Minibinder design against a Rhodoferax DUF4124 domain-containing protein

The binder covers one face of a long helix in the target, a DUF4124 domain-containing protein from Rhodoferax sp. TS-BS-61-7, along with the loop and short helical stretch that precede it. This surface is rich in alanine, with larger hydrophobic side chains spaced along it and polar ones at either end. The binder has 66 residues and lays two helices against it. Nothing here has been tested at the bench: all structures and all effects on binding come from computation.

Target sequence: MQHYDAESMRIQREFGQKLPNPDSTEQKQSWAKSLQSAMALAAKNAEACVAQANKATQPQRMAAQQGCAEQSHRAAEELARRYRGRTLTTAEQAAYRDEETQLLDARQACMVRALQAGKP

Starting binder sequence: MTEREREKRKAYELVQSSVSAFLSFARYVRRAAENGGSPGENEDLLKLLSRFLKQMPRAIERILKD

Computed backbone of the complex, before any changes:
Amino acid sequence: MQHYDAESMRIQREFGQKLPNPDSTEQKQSWAKSLQSAMALAAKNAEACVAQANKATQPQRMAAQQGCAEQSHRAAEELARRYRGRTLTTAEQAAYRDEETQLLDARQACMVRALQAGKP
Amino acid sequence: MTEREREKRKAYELVQSSVSAFLSFARYVRRAAENGGSPGENEDLLKLLSRFLKQMPRAIERILKD
């Protein structure tokens, strides 16, 4: 099987081979209509393909969100445990906020990895 | 063939080349979606394709009117 739709590529080549007679209004109008119809069809097919691809990844995205949230929650519990029951200095408060920011970054990275690993 | 006819033929060829490029871009969008591109990136590609689609009819009409 060809890598891509061979008939579509053949139509593109043939489409570019015939020019209308500049003195024929009928040929010019037919040519313009054919160009516009081909473009509209190609755009409609791309829209349908994108819609189907987005639909197919929805369960995968939901699963990644749940797994990454669980991972982030566990990390946040570990962080809280390290600081439990203490009065924090200004420097410790800054370090704690820094680590919280790192957890948010790690959650985002987790989402990126999970969605890439699920690709076909 | 006159100079005027030659100029019109070049203009028609340019339009056909632009349409061919549009069709190739539409195929690229399909392939990107099939290969699992992110929904946001795929939607951005569709917006670009749609903008080109809206602009082409006016260009074609201009060239045909002379």
């Amino acid at each position: 099987m060809q890598h891509y739709d061979a008939e579509s590529m053949r139509i593109q080549r043939e489409f570019g081979q015939k020019l209308p007679n500049p003195d024929s209004t009928e040929q010019k109008q037919s040519w313009a209509k054919s160009l516009q119809s081909a473009m509209a069809l190609a755009a409609k097919n791309a829209e349908a393909c994108v819609a189907q691809a987005n639909k197919a990844t929805q369960p995968q995205r939901m699963a990644a969100q749940q797994g990454c949230a669980e991972q982030s929650h566990r990390a946040a519990e570990e962080l809280a445990r390290r600081y439990r029951g203490r009065t924090l200095t200004t420097a410790e408060q800054a370090a704690y906020r820094d680590e919280e920011t790192q957890l948010l970054d790690a959650r985002q990275a987790c989402m990126v990895r999970a969605l890439q690993a699920g690709k076909p | 063939m006159t100079e005027r006819e030659r100029e019109k033929r070049k203009a028609y060829e340019l339009v056909q080349s632009s349409v061919s490029a549009f069709l190739s871009f539409a195929r690229y969008v399909r392939r990107a979606a099939e290969n699992g591109g992110s929904p946001g990136e795929n939607e951005d590609l569709l917006k670009l394709l749609s903008r080109f689609l809206k602009q082409m009819p006016r260009a074609i009409e201009r060239i045909l009117k002379d």

Design 1. E43Y replaces a glutamate in the binder's second helix that hydrogen-bonds to target Asn54. Relative to the starting design, it is predicted to weaken the association greatly. Tyr43 finds no lasting partner and the binder shifts, losing the hydrogen bond from its Gln16 to target Trp31 and the contact of its Ala33 with target Cys49. The ring may be hard to accommodate at this end of the interface. The change is dropped.

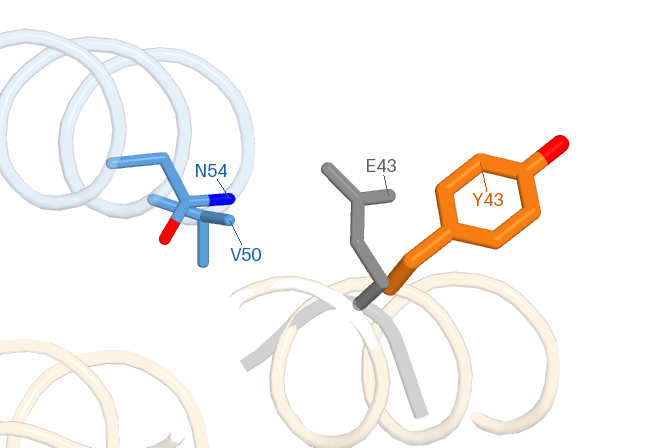
E43Y beside target Val50 and Asn54, with the old side chain in gray, the new one in orange and target residues in blue. Here and below, any dashes link polar atoms that lie close in one sampled model; the text follows the consensus of the predictions, so the two can differ.

Design 2. F22Y adds a hydroxyl to a first-helix phenylalanine that rests against target Met39. With it included, the binder is expected to fall far short of the starting design. The model can no longer place the binder reliably, so there are no new contacts to read. A hydroxyl may be costly to bury in these largely nonpolar surroundings. Phe22 stays.

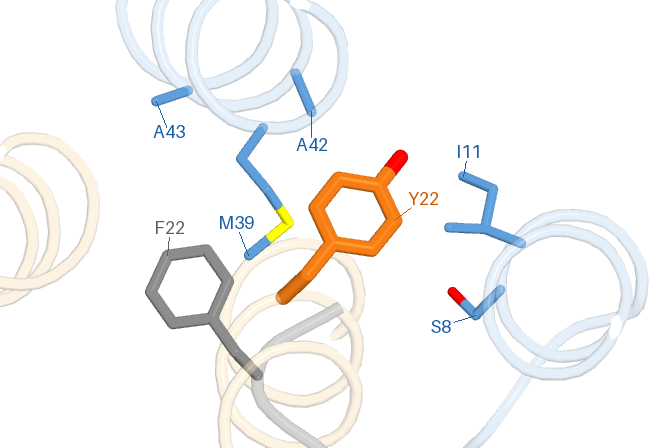
F22Y with target Ser8, Ile11, Met39, Ala42 and Ala43.

Design 3. V19L enlarges a first-helix valine lying against target Leu35 and Met39. The variant is predicted to bind much worse than the starting design. Its position on the target becomes uncertain. Leucine is just as hydrophobic but reaches farther, so the likely problem is a lack of room. Val19 stays.

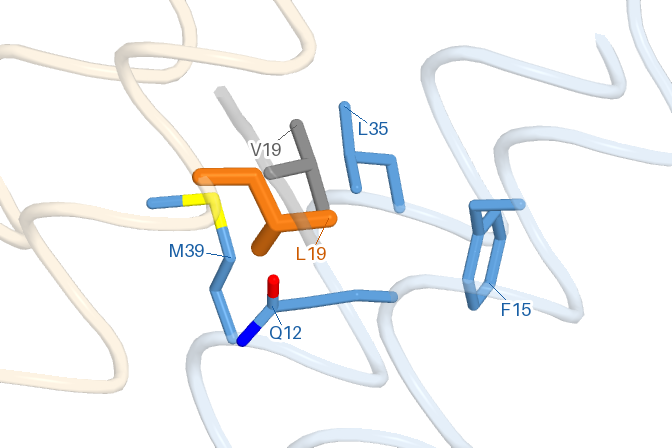
V19L with target Gln12, Phe15, Leu35 and Met39.

Design 4. P39N replaces the proline at the start of the binder's second helix, which contacts target Asn54 and Arg61. In the model, it renders the binder far less potent at binding than the starting design. No dependable arrangement of the complex emerges. Proline suits the first turn of a helix, and its rigid ring may both shape this corner and supply a compact contact surface. Pro39 stays.

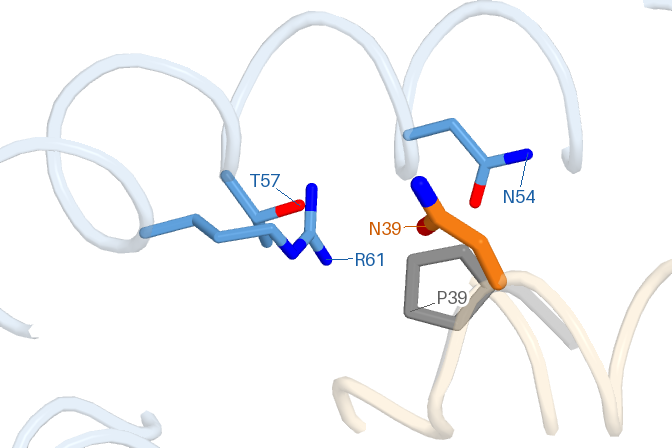
P39N, overlaid on the earlier design's pose, with target Asn54, Thr57 and Arg61.

Design 5. Y12I/L53R/M56L alters both helices. Binder Tyr12 lies against target Pro20, Pro22 and Trp31, while binder Leu53 and Met56 both meet target Met39. There is reason to expect stronger binding than with the starting design. Ile12 keeps the tyrosine's partners and adds target Leu19, Arg53 lies against target Ala40, and Leu56 stays on Met39. Elsewhere, binder Lys8 and Arg30 form salt bridges with target Asp23 and Asp5 respectively, and binder Asn42 hydrogen-bonds to target Asn54. Binder Gln16 and Leu64 lose their packing against Trp31, and binder Leu49 leaves target Ala43. Isoleucine may fit the nonpolar loop more snugly, but no single change can be given the credit. All three are carried forward in what is now the best design so far.

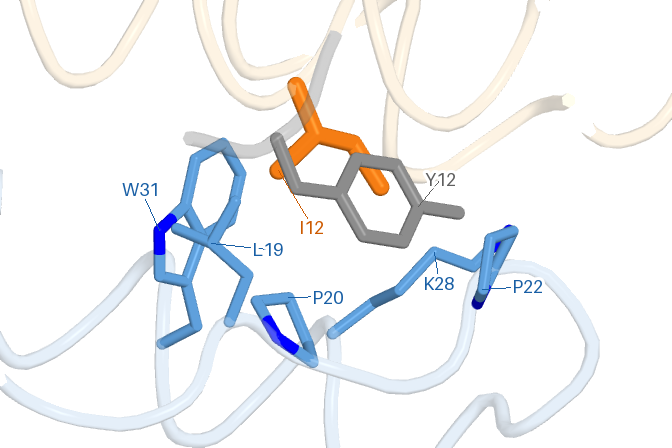
Y12I with target Leu19, Pro20, Pro22, Lys28 and Trp31.

Design 6. P57N replaces a proline within the binder's second helix that has no persistent contact with the target. Relative to the best design so far, it strengthens the predicted association. Asn57 only grazes target Gln36 and Met39, which hardly explains the gain. More plausibly, removing a mid-helix proline restores backbone hydrogen bonding and helps seat the neighboring Leu56 and Ile60. The change is kept, making this the best design so far.

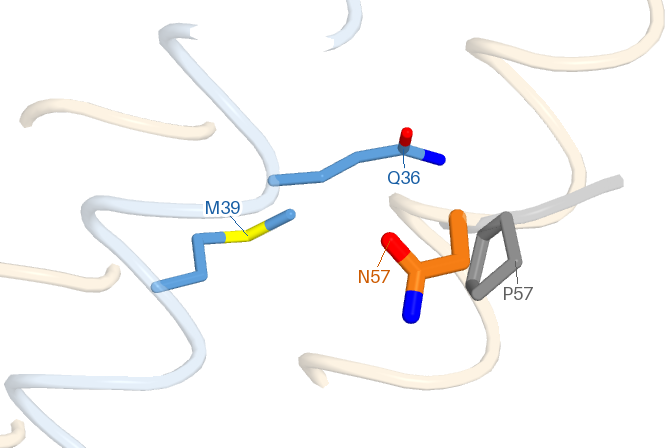
P57N with target Gln36 and Met39.

Design 7. V19A/N35S/R53L changes the binder's valine on target Leu35 and Met39, an asparagine that stays clear of the target, and the arginine now lying along target Met39 and Ala40. With these included, the binder is expected to track the best design so far closely. Ala19 retains only Leu35, Leu53 retains only Met39, and Ser35 remains unengaged. Binder Leu23 gains contact with Met39, perhaps making up for the smaller residue at 19. That position seems to accept shrinking more readily than growth. None of the changes is kept.

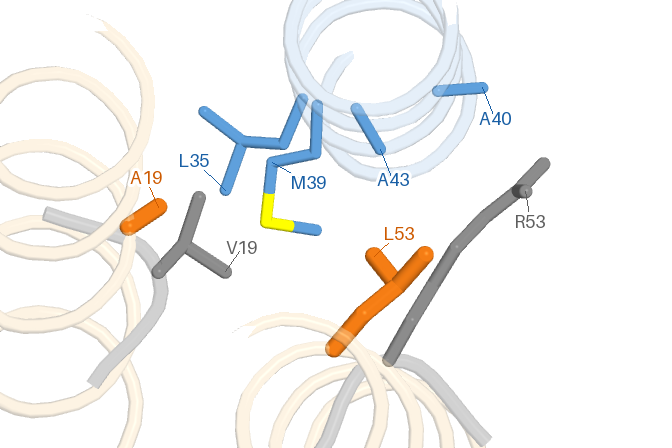
V19A and R53L with target Leu35, Met39, Ala40 and Ala43.

Design 8. R27K exchanges a first-helix arginine that has no stable partner on the target in the best design so far. The variant is predicted to bind about as well. Lys27 has no such partner either, and preserving the charge at an unengaged position probably leaves the interface undisturbed. Arg27 stays.

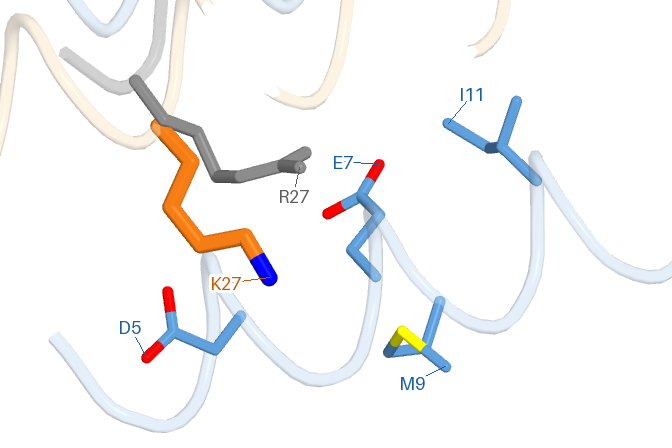
R27K with target Asp5, Glu7, Met9 and Ile11.

Design 9. S20A/R53L/K54E changes binder Ser20 and Lys54, neither in regular contact with the target, and Arg53, which meets target Met39 and Ala40. The set renders the binder neither more nor less potent in the model. Ala20 picks up target Gln12, Leu53 contacts Met39, and Glu54 stays off the target. This second return to leucine suggests that the positive charge at 53 is dispensable. The set is not kept.

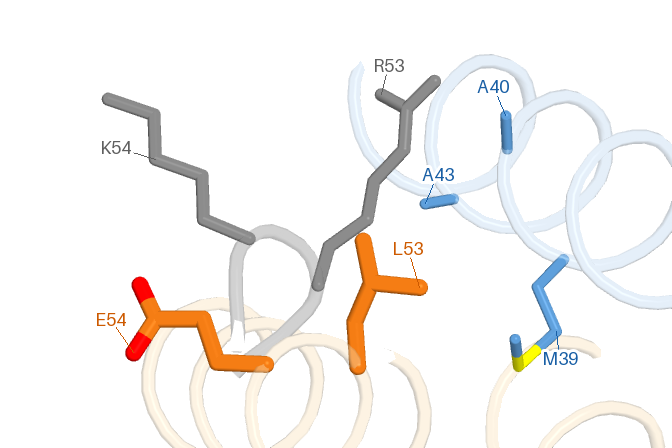
R53L and K54E with target Met39, Ala40 and Ala43.

Design 10. L23I/N57L/E61Q changes binder Leu23, which rests on target Ala38, Asn57, which skims target Gln36 and Met39, and Glu61, which skims Gln36. There is reason to expect binding that is neither stronger nor weaker. Ile23 meets target Phe15 instead, Leu57 settles against Gln36 and Met39, and Gln61 remains marginal, while binder Ile60 loses Gln36. The tolerance of leucine fits the idea that position 57 gains from losing proline more than from acquiring asparagine. The set is not kept.

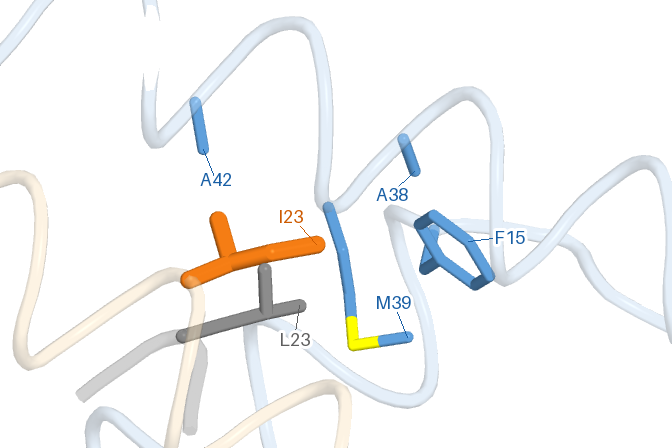
L23I with target Phe15, Ala38, Met39 and Ala42.

Design 11. E34D shortens a glutamate at the end of the binder's first helix that just reaches target Cys49. Relative to the best design so far, it does not alter the predicted association. Asp34 brushes target Cys49, Gln65, Gln108 and Met111, contacts that are probably too light to matter. Glu34 stays.

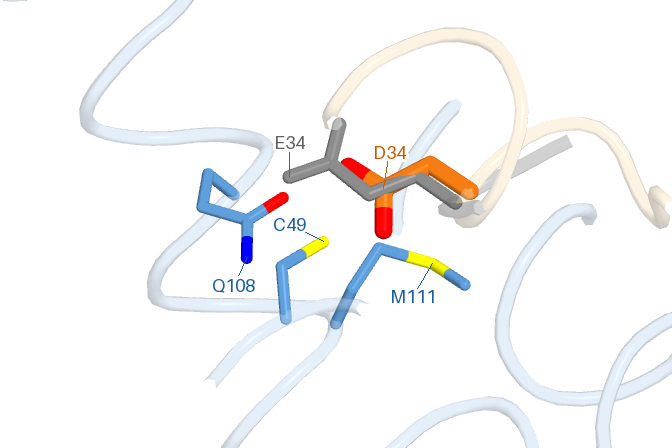
E34D with target Cys49, Gln108 and Met111, the old binder overlaid on the new pose.

Design 12. R53K replaces the binder's arginine along target Met39 and Ala40. With lysine there, the binder is expected to keep pace with the best design so far. Lys53 makes only glancing contact with target Met39, Ala40 and Ala43. Since arginine, lysine and leucine all serve, close packing here appears to contribute little. Arg53 stays.

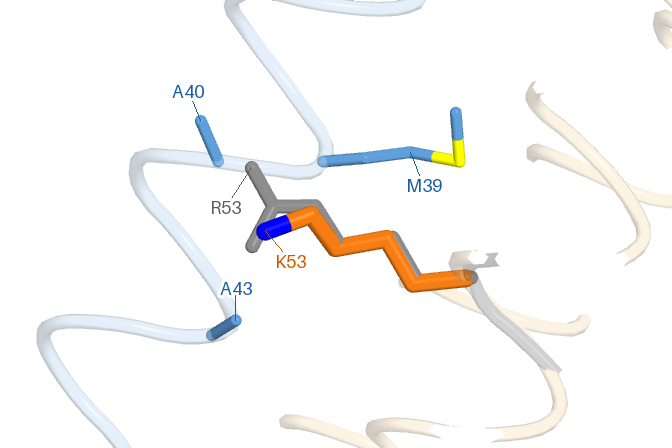
R53K with target Met39, Ala40 and Ala43, the old binder overlaid on the new pose.

Design 13. R30G removes a first-helix side chain that stretches across target Asn45, Ala46 and Cys49. The variant is predicted to bind about as well as the best design so far. Gly30 keeps only a faint contact with Cys49. The contacts do not explain why this costs so little, but the arginine seems less important than its reach suggests. The change is not kept.

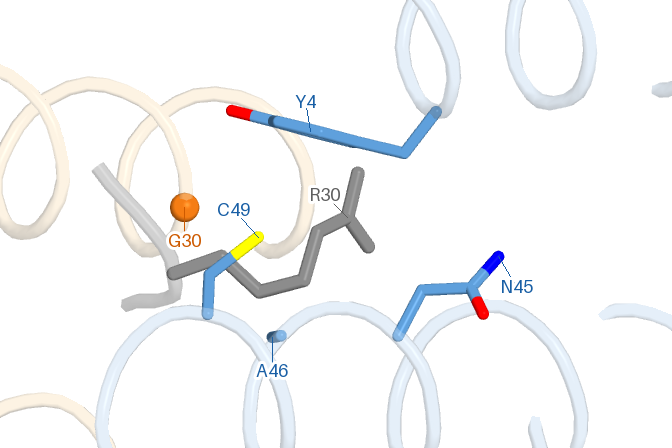
R30G with target Tyr4, Asn45, Ala46 and Cys49.

Design 14. I12V/F22G/I63R alters three hydrophobic binder residues. Ile12 meets target Pro20, Pro22 and Trp31, and Phe22 meets target Met39. Ile63 lies against Trp31 and has a backbone hydrogen bond with target Lys28. The set renders the binder much less potent in the model. Val12 keeps its partners and adds target Leu19 and Lys28, but Gly22 scarcely reaches Met39 and Arg63 disengages. Binder Gln16 loses target Phe15 and its hydrogen bond to Trp31, packing against that ring instead. Binder Ile60 leaves target Leu35, while binder Leu23 and Leu49 gain target Met39 and Ala43 respectively. Lost hydrophobic bulk at 22 and 63 is a plausible cause, though the changes cannot be separated. All are dropped.

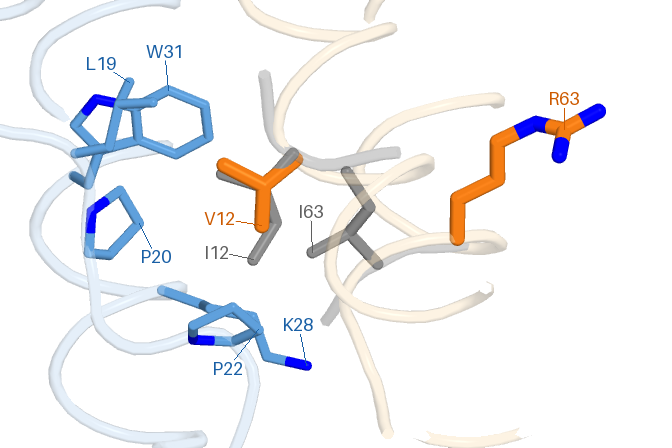
I12V and I63R with target Leu19, Pro20, Pro22, Lys28 and Trp31.

Design 15. R30K puts lysine in place of the binder's arginine on target Asn45, Ala46 and Cys49. There is reason to expect binding on a par with the best design so far. Lys30 keeps those contacts and forms a salt bridge with target Asp5. An exposed ion pair often adds little because water competes for both charges, which would also fit the tolerance of glycine here. Arg30 stays.

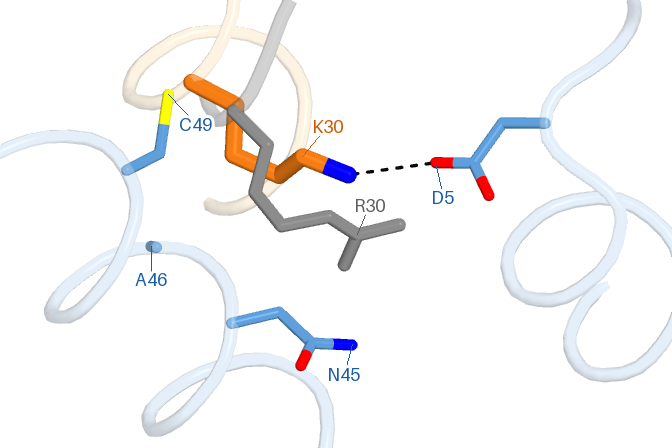
R30K with target Asp5, Asn45, Ala46 and Cys49.

Design 16. V19A/E34R/N35A changes binder Val19, on target Leu35 and Met39, Glu34, at the fringe of target Cys49, and Asn35, which is off the target. Relative to the best design so far, the predicted association is essentially unchanged. Ala19 again keeps only Leu35, Arg34 lies against Cys49, and Ala35 makes no lasting contact. Position 34 accepts either charge, suggesting that electrostatics matter little there. The set is not kept.

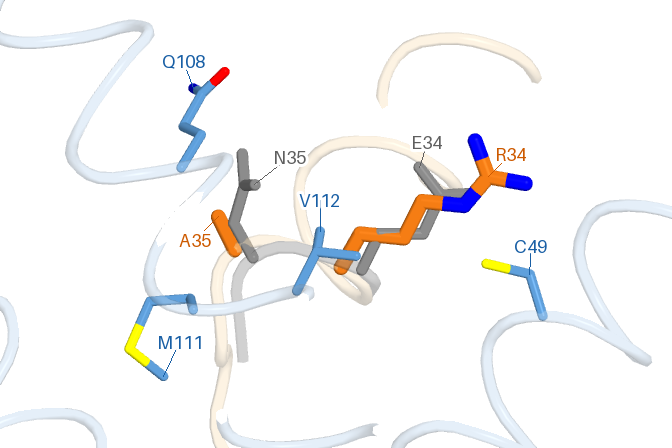
E34R and N35A with target Cys49, Gln108, Met111 and Val112, the old binder overlaid on the new pose.

Design 17. A33W/E43V/L46W changes binder Ala33, against target Cys49 and Val50, Glu43, which now only brushes Val50, and Leu46, against target Ala46, Glu47 and Val50. With these included, the binder is expected to underperform the best design so far by a wide margin. The model finds no trustworthy placement for it. Two tryptophans probably overfill the space where the helices approach closely, although the valine may also contribute. All are dropped.

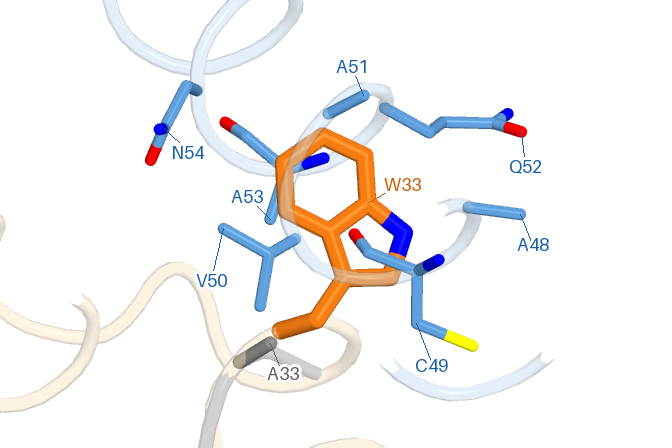
A33W, overlaid on the earlier design's pose, with target residues Ala48 through Asn54.

Design 18. R51Q neutralizes a second-helix arginine that does not engage the target. The variant is predicted to bind about as well as the best design so far. Gln51 also stays clear, which probably accounts for the result. Binder Gln16 loses its packing with target Phe15 at no evident cost. Arg51 stays.

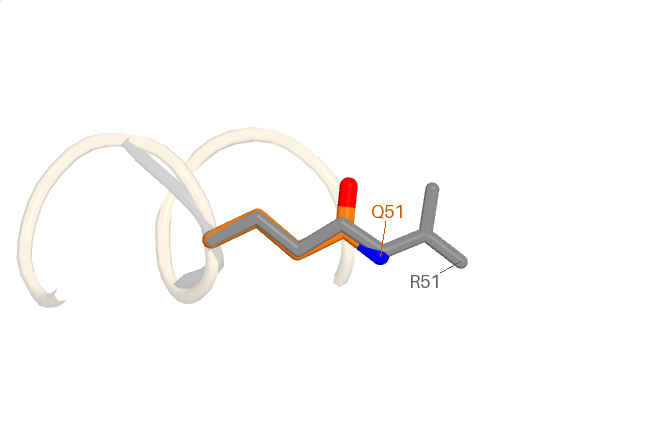
R51Q, with the old binder overlaid on the new pose and no target residue near enough to draw.

The best design overall is design 6, which carries Y12I/L53R/M56L/P57N. It is predicted to bind far better than the starting design, and its interface is modelled with confidence.

Final binder sequence: MTEREREKRKAIELVQSSVSAFLSFARYVRRAAENGGSPGENEDLLKLLSRFRKQLNRAIERILKD

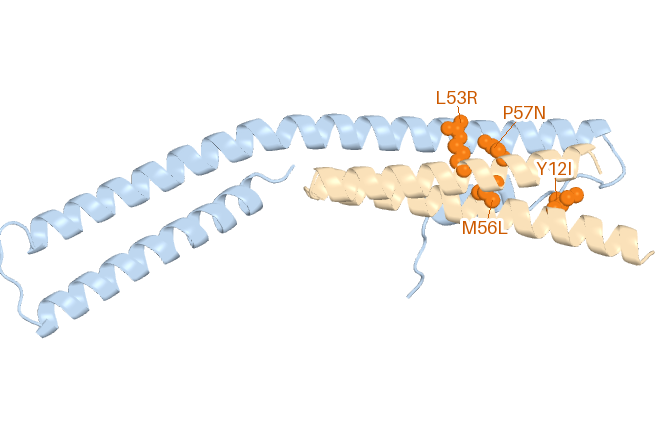
The final complex, with the target in pale blue, the binder in pale orange and side chains that differ from the start as orange spheres.

The predictions favor a closely fitted, mostly hydrophobic surface along the target's long helix. At one end, binder Ile12, Val15 and Ile63 gather around target Trp31, with Ile12 also covering the loop prolines. Binder Gln16 hydrogen-bonds to Trp31 and the backbone of target Phe15, and binder Lys8 pairs with target Asp23. In the middle, target Leu35 and Met39 are covered by phenylalanine at binder position 22, a small nonpolar residue at 19, and aliphatic residues at 56 and 60. At the other end, binder Val29, Ala33 and Leu46 fit against the target's Ala46, Cys49 and Val50 patch, with binder Pro39 on target Asn54.

The predictions also favor keeping proline at binder position 39 and removing it at 57. They argue against leucine at 19, tyrosine at 22 or 43, and, less certainly because the changes came in sets, tryptophan at 33 and 46 or loss of hydrophobic bulk at 22 and 63. Binder positions 27, 30, 34, 35, 51, 53 and 54 tolerate the substitutions tried, and extra contacts or altered charges there bring no further predicted gain.